The target was a DUF4844 domain-containing protein from Hymenobacter.

Target sequence: MKHAILAGLLTLGALAANAQTGKIKVPAQAITQLEDLKELTKAEVAKAGKATKAHAEVRPDLNRYLVISADDFLRVTKEQPTKEAYLKCLDNGLARVAPLTETATDRQQVAEYFQELMEIVGLESSEGRLDSFVGAAGKARQ

Starting minibinder sequence: DEDEDENDPSLEPAERARVRTFRIQIIGRNMRWIARATALMIDLAETGAPEAEYQSFAGIFEDSLAHLLRLLA

Here is the predicted structure of the unmutated complex.
């Protein structure tokens, strides 16, 4: 019994072929590890740099937004693990946290969180998204 | 793939380097997660948190250690 290339070529030449051009080989433990990271995030004091007093109350909101991103990665992993889908999760997640991360130190810590999400699912590159996010820290407060 | 042998003589040099880099990344992540779970468990012990919260982080610690040991075998 060969494997069938079940993925995109079921009986009818499914349109999944386009989604599969960016298909990622997701590690077997990705779902468990995403769930573990989410649990750490809920409990962990954020590793963002020391906030000023003006930022103290936003740390719970930051952690909640990061949990949403872990959930997004979980959903993509369970449904259709493609590079394009994970990159969209990055775009949405970075946009959500940008107003809460005013300093380069805060943004670097958030970028490290997204880097862990990428490593868990096997996404090799953010295609510049994480570097741009960190580099924009001072500009977002014009 | 974490199961690939980086010393497999059929691997091209670029493929061997990729396998080695991937294994190092996974090892590093598991070490970081062990440290994070430990810090949270210490914080919980100091605050008298419920056993259920402690057991959650102990589970993460155990998962990460088991993964690390498998990679190093």
């Amino acid at each position: 019994m060969k494997h069938a290339i079940l993925a995109g070529l079921l009986t009818l030449g499914a349109l999944a072929a386009n989604a599969q051009t960016g298909k990622i080989k997701v590690p077997a433990q990705a779902i468990t590890q995403l769930e573990d990271l989410k649990e750490l995030t809920k409990a962990e004091v954020a590793k963002a740099g020391k906030a000023t007093k003006a930022h103290a109350e936003v740390r719970p909101d930051l952690n909640r937004y990061l949990v949403i991103s872990a959930d997004d990665f979980l959903r993509v992993t369970k449904e259709q693990p493609t590079k394009e889908a994970y990159l969209k999760c990055l775009d949405n997640g970075l946009a959500r946290v940008a107003p809460l991360t005013e300093t380069a130190t805060d943004r670097q810590q958030v970028a490290e969180y997204f880097q862990e999400l990428m490593e868990i699912v096997g996404l090799e590159s953010s295609e510049g998204r994480l570097d741009s996010f960190v580099g924009a820290a001072g500009k977002a407060r014009q | 793939d974490e199961d690939e042998d980086e010393n497999d003589p059929s691997l091209e040099p670029a493929e061997r380097a990729r396998v080695r880099t991937f294994r190092i990344q996974i090892i590093g992540r598991n070490m970081r997660w062990i440290a994070r779970a430990t810090a949270l468990m210490i914080d919980l012990a100091e605050t008298g948190a419920p056993e259920a919260e402690y057991q959650s982080f102990a589970g993460i610690f155990e998962d990460s250690l088991a993964h690390l040991l498998r990679l190093l075998a």

All structures and outcomes below were computed, and none was confirmed by experiment.

The W33R/I60L mutant was predicted to bind the target less avidly than the starting design, which remained the current lead. Binder W33, in the first helix, had rested against target Q33, D36, L37, L40, E116 and I120 and hydrogen-bonded to E116. Binder I60, in the second helix, had touched target D36, E39 and L40. The mutant could not be placed reliably. A charge may have suited this partly hydrophobic site poorly, but neither mutation was tested alone.

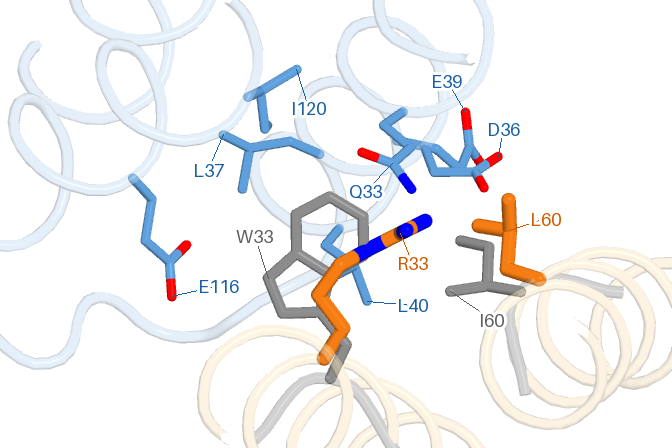
W33R and I60L overlaid on the earlier pose near target D36, L37, L40 and E116, with old side chains gray, new ones orange and target residues blue. Each close-up shows one of several predicted models, with close polar atoms joined by dashes; only those that persist from model to model count as bonds in the text.

Relative to the current lead, D63R made a far better predicted binder and was kept. Binder D63, in the second helix, had placed a negative charge beside target D36. Arginine formed a salt bridge with that residue and leaned against target T32, while binder Q25 gained contact with target E119. Relief of charge repulsion was a likely source of the gain.

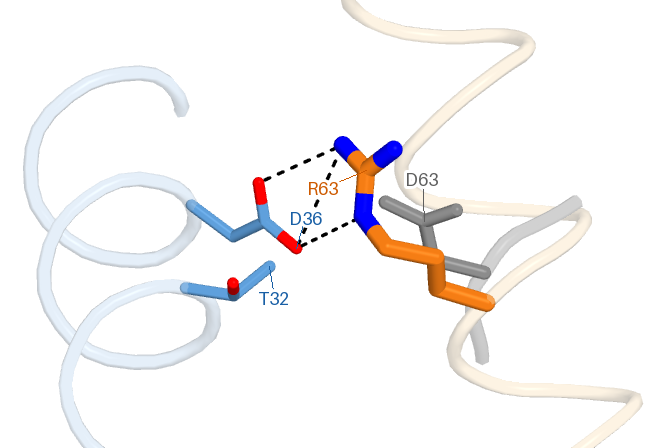
D63R beside target T32 and D36.

Calculations indicated that L40P with F57E disfavored complex formation, and both were discarded. Binder position 40, in the first helix, exchanged target A43 and E44 for A54. Position 57, in the second, traded contact with target A43 for a salt bridge to K47. The binder shifted, and its W33 lost target L40. Proline may have distorted the helix, although its effect could not be separated from that of the glutamate.

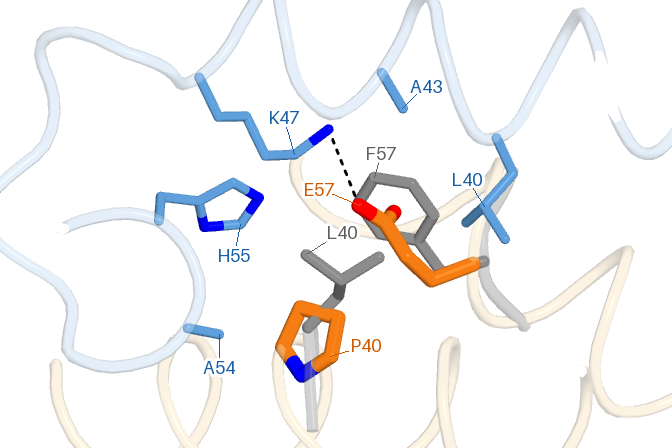
L40P and F57E near target A43, K47 and A54, with the old binder overlaid on the new pose.

Per the model, F22R with L40I probably boosted affinity, and both entered the current lead. In the binder's first helix, F22 had lacked a steady partner, whereas R22 hydrogen-bonded to the backbone of target E119. Binder I40 kept target A43 and exchanged E44 for target L40, which binder F57 now also touched. Binder Q25 lost target E119. Either mutation could have supplied the benefit.

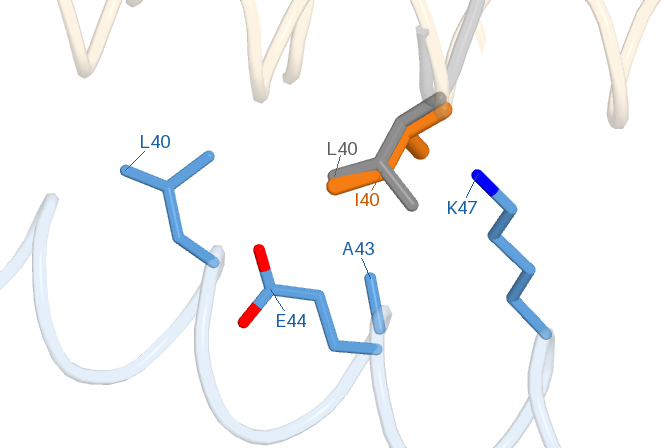
Binder L40I beside target L40, A43, E44 and K47.

With I60V and R63A in place, the target was predicted to be engaged about as well as by the current lead, and neither was retained. Binder V60 preserved the contacts with target D36 and L40, but A63 gave up target T32 and the salt bridge to D36. This suggested that D63R had helped mainly by removing an unfavorable acid.

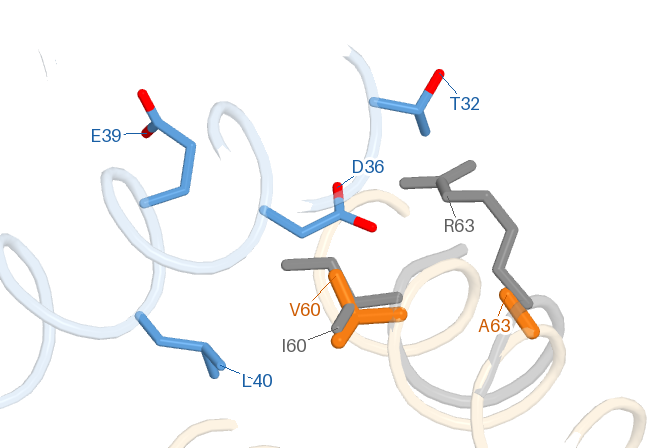
I60V and R63A near target T32, D36, E39 and L40.

The W33F mutant was expected to bind about as avidly as the current lead, which kept its tryptophan. Phenylalanine still lay against target Q33, D36, L37 and L40, but lost I120 and the hydrogen bond to E116. Binder Q25 and H67 picked up target E119 and Q29, respectively. A smaller aromatic ring apparently sufficed.

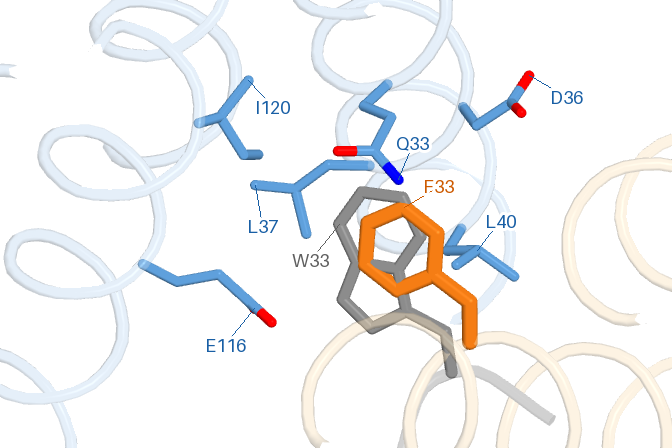
W33F among target Q33, D36, L37, L40, E116 and I120.

Relative to the current lead, D1M with F57V gave an equivalent binder in the model and was set aside. Binder D1, in the terminal loop, had no stable contact, and methionine only grazed target P27. Binder F57 had covered target E39, L40 and A43, whereas valine scarcely reached A43. The ring's contacts therefore seemed dispensable.

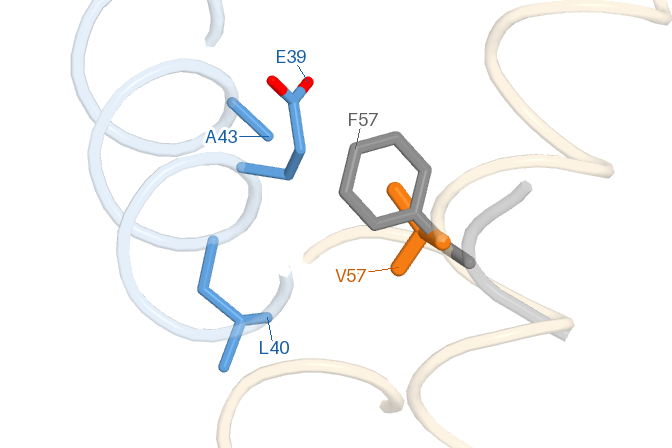
F57V near target E39, L40 and A43.

Calculations indicated that R22N was neutral toward complex formation, so binder R22 stayed. Asparagine lost the hydrogen bond to the target E119 backbone and found no replacement. The earlier gain from F22R/L40I may thus have owed more to isoleucine, or to removing phenylalanine, than to this bond.

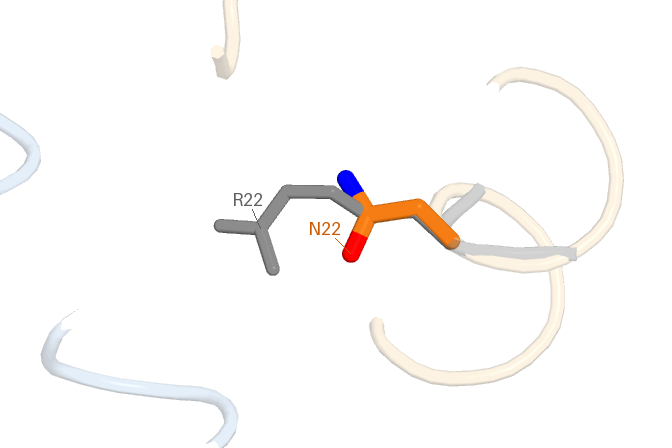
R22N with the old binder overlaid on the new pose and no target residue near enough to draw.

Per the model, I26A with S56K probably raised affinity, and both were carried forward. Alanine, in the binder's first helix, gave up the contact of I26 with target E119. In the second helix, S56 had no steady partner, but lysine lay along target E39 and formed a salt bridge with it. Binder R22 also paired with target E124, and binder Q25 regained target E119. Better charge matching was plausible, though neither mutation was isolated.

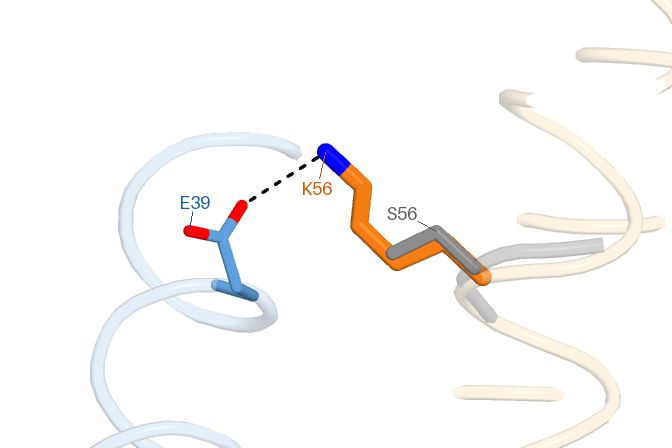
S56K beside target E39.

With E2D and R29P in place, predicted engagement of the target was far worse than with the current lead, and the pair was rejected. Binder E2, in the loop, had hydrogen-bonded to target Q29, which the shorter aspartate hardly reached. Binder R29 had touched target E116 and I120 and formed a salt bridge with E119. Proline merely brushed E119, and binder Q25 lost that contact. Lacking an amide hydrogen, proline may have disrupted the first helix, although E2D could have contributed.

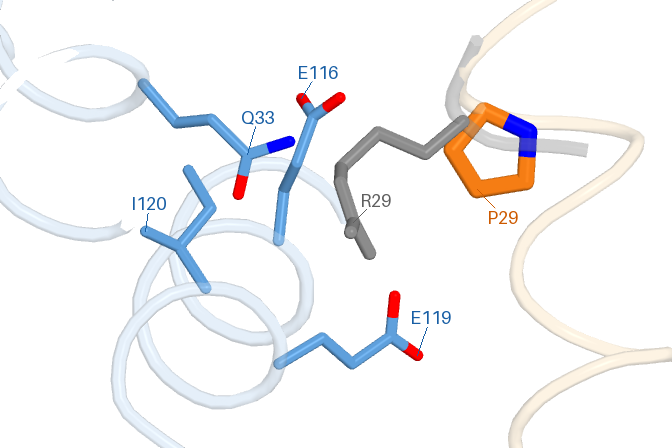
R29P near target Q33, E116, E119 and I120.

The D3L/W33F mutant was predicted to bind about as well as the current lead and was not adopted. Binder loop position 3 made no lasting contact in either form. Phenylalanine again lost target E116 and I120 but held the rest of the site, while binder R29 and N30 gained hydrogen bonds to target Q33, perhaps compensating.

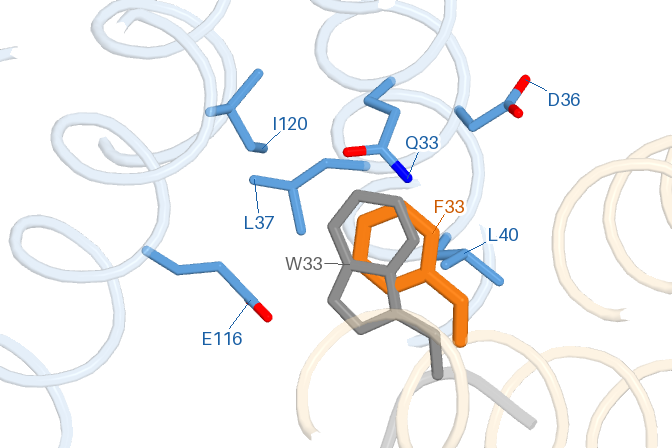
W33F beside target Q33, D36, L37, L40, E116 and I120.

Relative to the current lead, K56H made an equivalent predicted binder, and lysine remained. Histidine lost the salt bridge and only skimmed target E39. That bridge alone was therefore unlikely to explain the benefit of I26A/S56K.

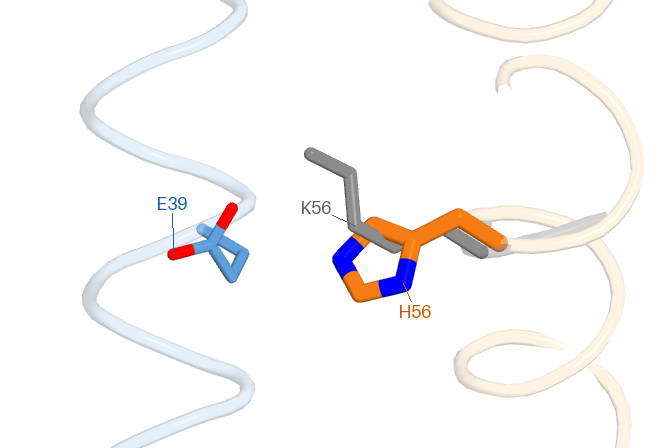
K56H beside target E39.

Calculations indicated that E2M neither favored nor disfavored complex formation, and it was not kept. Methionine replaced the hydrogen bond to target Q29 with a packing contact. The bond thus appeared unnecessary, which pointed toward proline as the main liability in E2D/R29P.

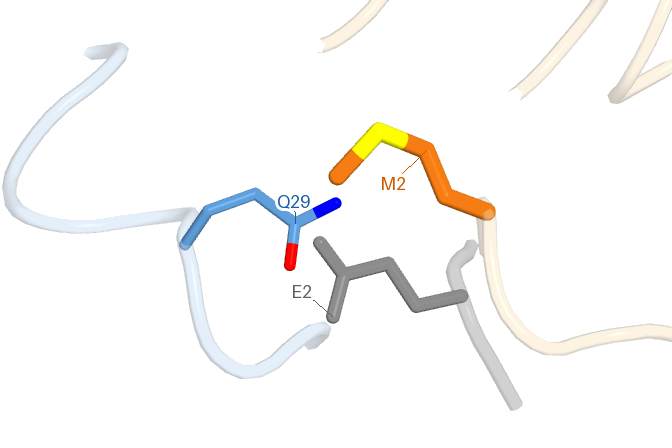
E2M beside target Q29.

Per the model, F57L probably did not alter affinity, and the current lead stood. Leucine held target A43 but lost E39 and L40. Binder I40 switched from target L40 to E44, and binder R29 gained a hydrogen bond to target Q33. As with valine, a smaller side chain was tolerated.

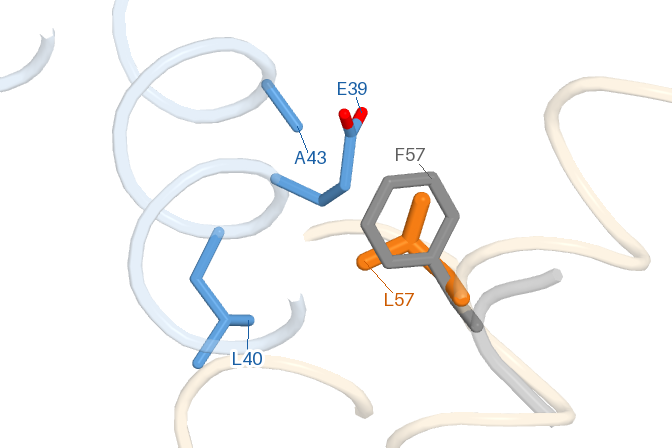
F57L near target E39, L40 and A43.

With R36E and A37M in the first helix, the modelled binder engaged the target worse than the current lead did, and both were dropped. Binder R36 had rested on target L40 and formed a salt bridge with E44, whereas glutamate kept only a marginal contact with L40. Methionine reached target L40 more fully than alanine had, but binder I40, F57 and I60 all lost it. Charge reversal, crowding by methionine or both could have been responsible.

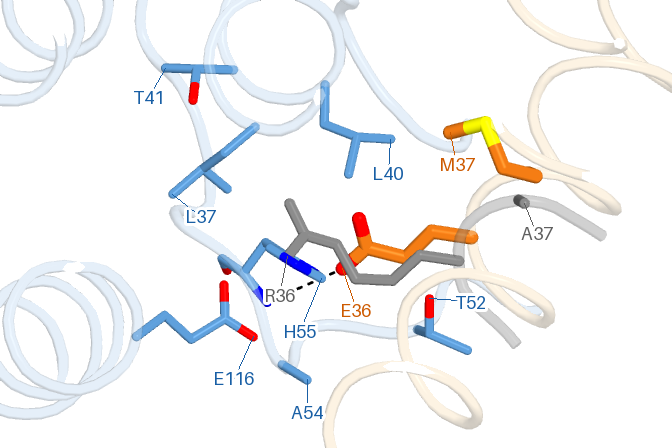
R36E and A37M near target L37, L40, T41 and E116.

The R29Y/F57H mutant was expected to bind about as avidly as the current lead and was not retained. Tyrosine lost the salt bridge but lay against target Q33, E116, E119 and I120, hydrogen-bonding to Q33. Histidine kept only target A43, and binder H67 gained target Q29. Binder position 29 apparently did not require a charge.

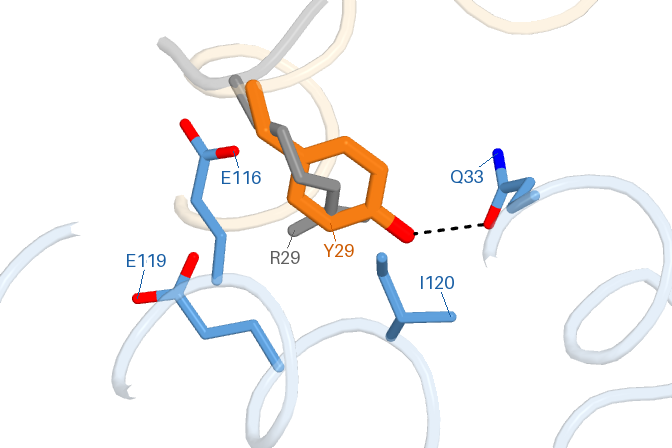
R29Y among target Q33, E116, E119 and I120.

The best design carried F22R, I26A, L40I, S56K and D63R, and was predicted to bind far better than the starting design.

Final sequence: DEDEDENDPSLEPAERARVRTRRIQAIGRNMRWIARATAIMIDLAETGAPEAEYQKFAGIFERSLAHLLRLLA

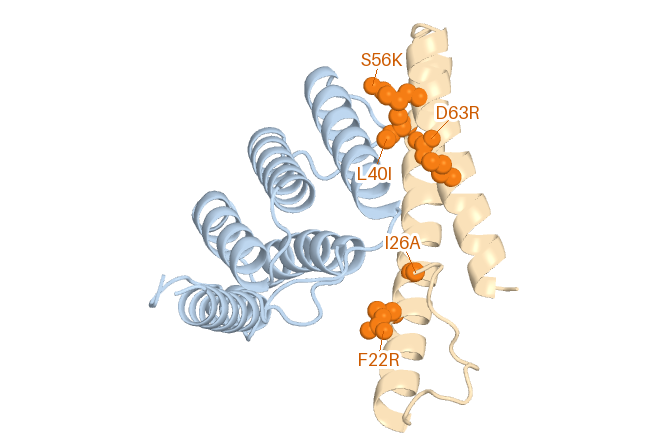
The final complex, with the target pale blue, the binder pale orange and side chains that differ from the start as orange spheres.

Overall, the predictions favored a helical binder that covered target L37, L40, A43 and I120 and met the surrounding acids with basic residues. At the center, binder position 33 accepted tryptophan or phenylalanine, supported by isoleucine at 40 and isoleucine or valine at 60. Position 29 accepted arginine or tyrosine, and position 57 was permissive.

Around this core, binder R32 paired with target E112 and E116, while binder R22, R36, K56 and R63 paired with target E124, E44, E39 and D36, respectively. The bridges from 56 and 63 seemed replaceable, and the clearest preference was against an acid at 63. On the less certain evidence of paired mutations, the predictions also favored avoiding proline at binder positions 29 and 40, arginine at 33, and glutamate at 36 together with a bulky residue at 37.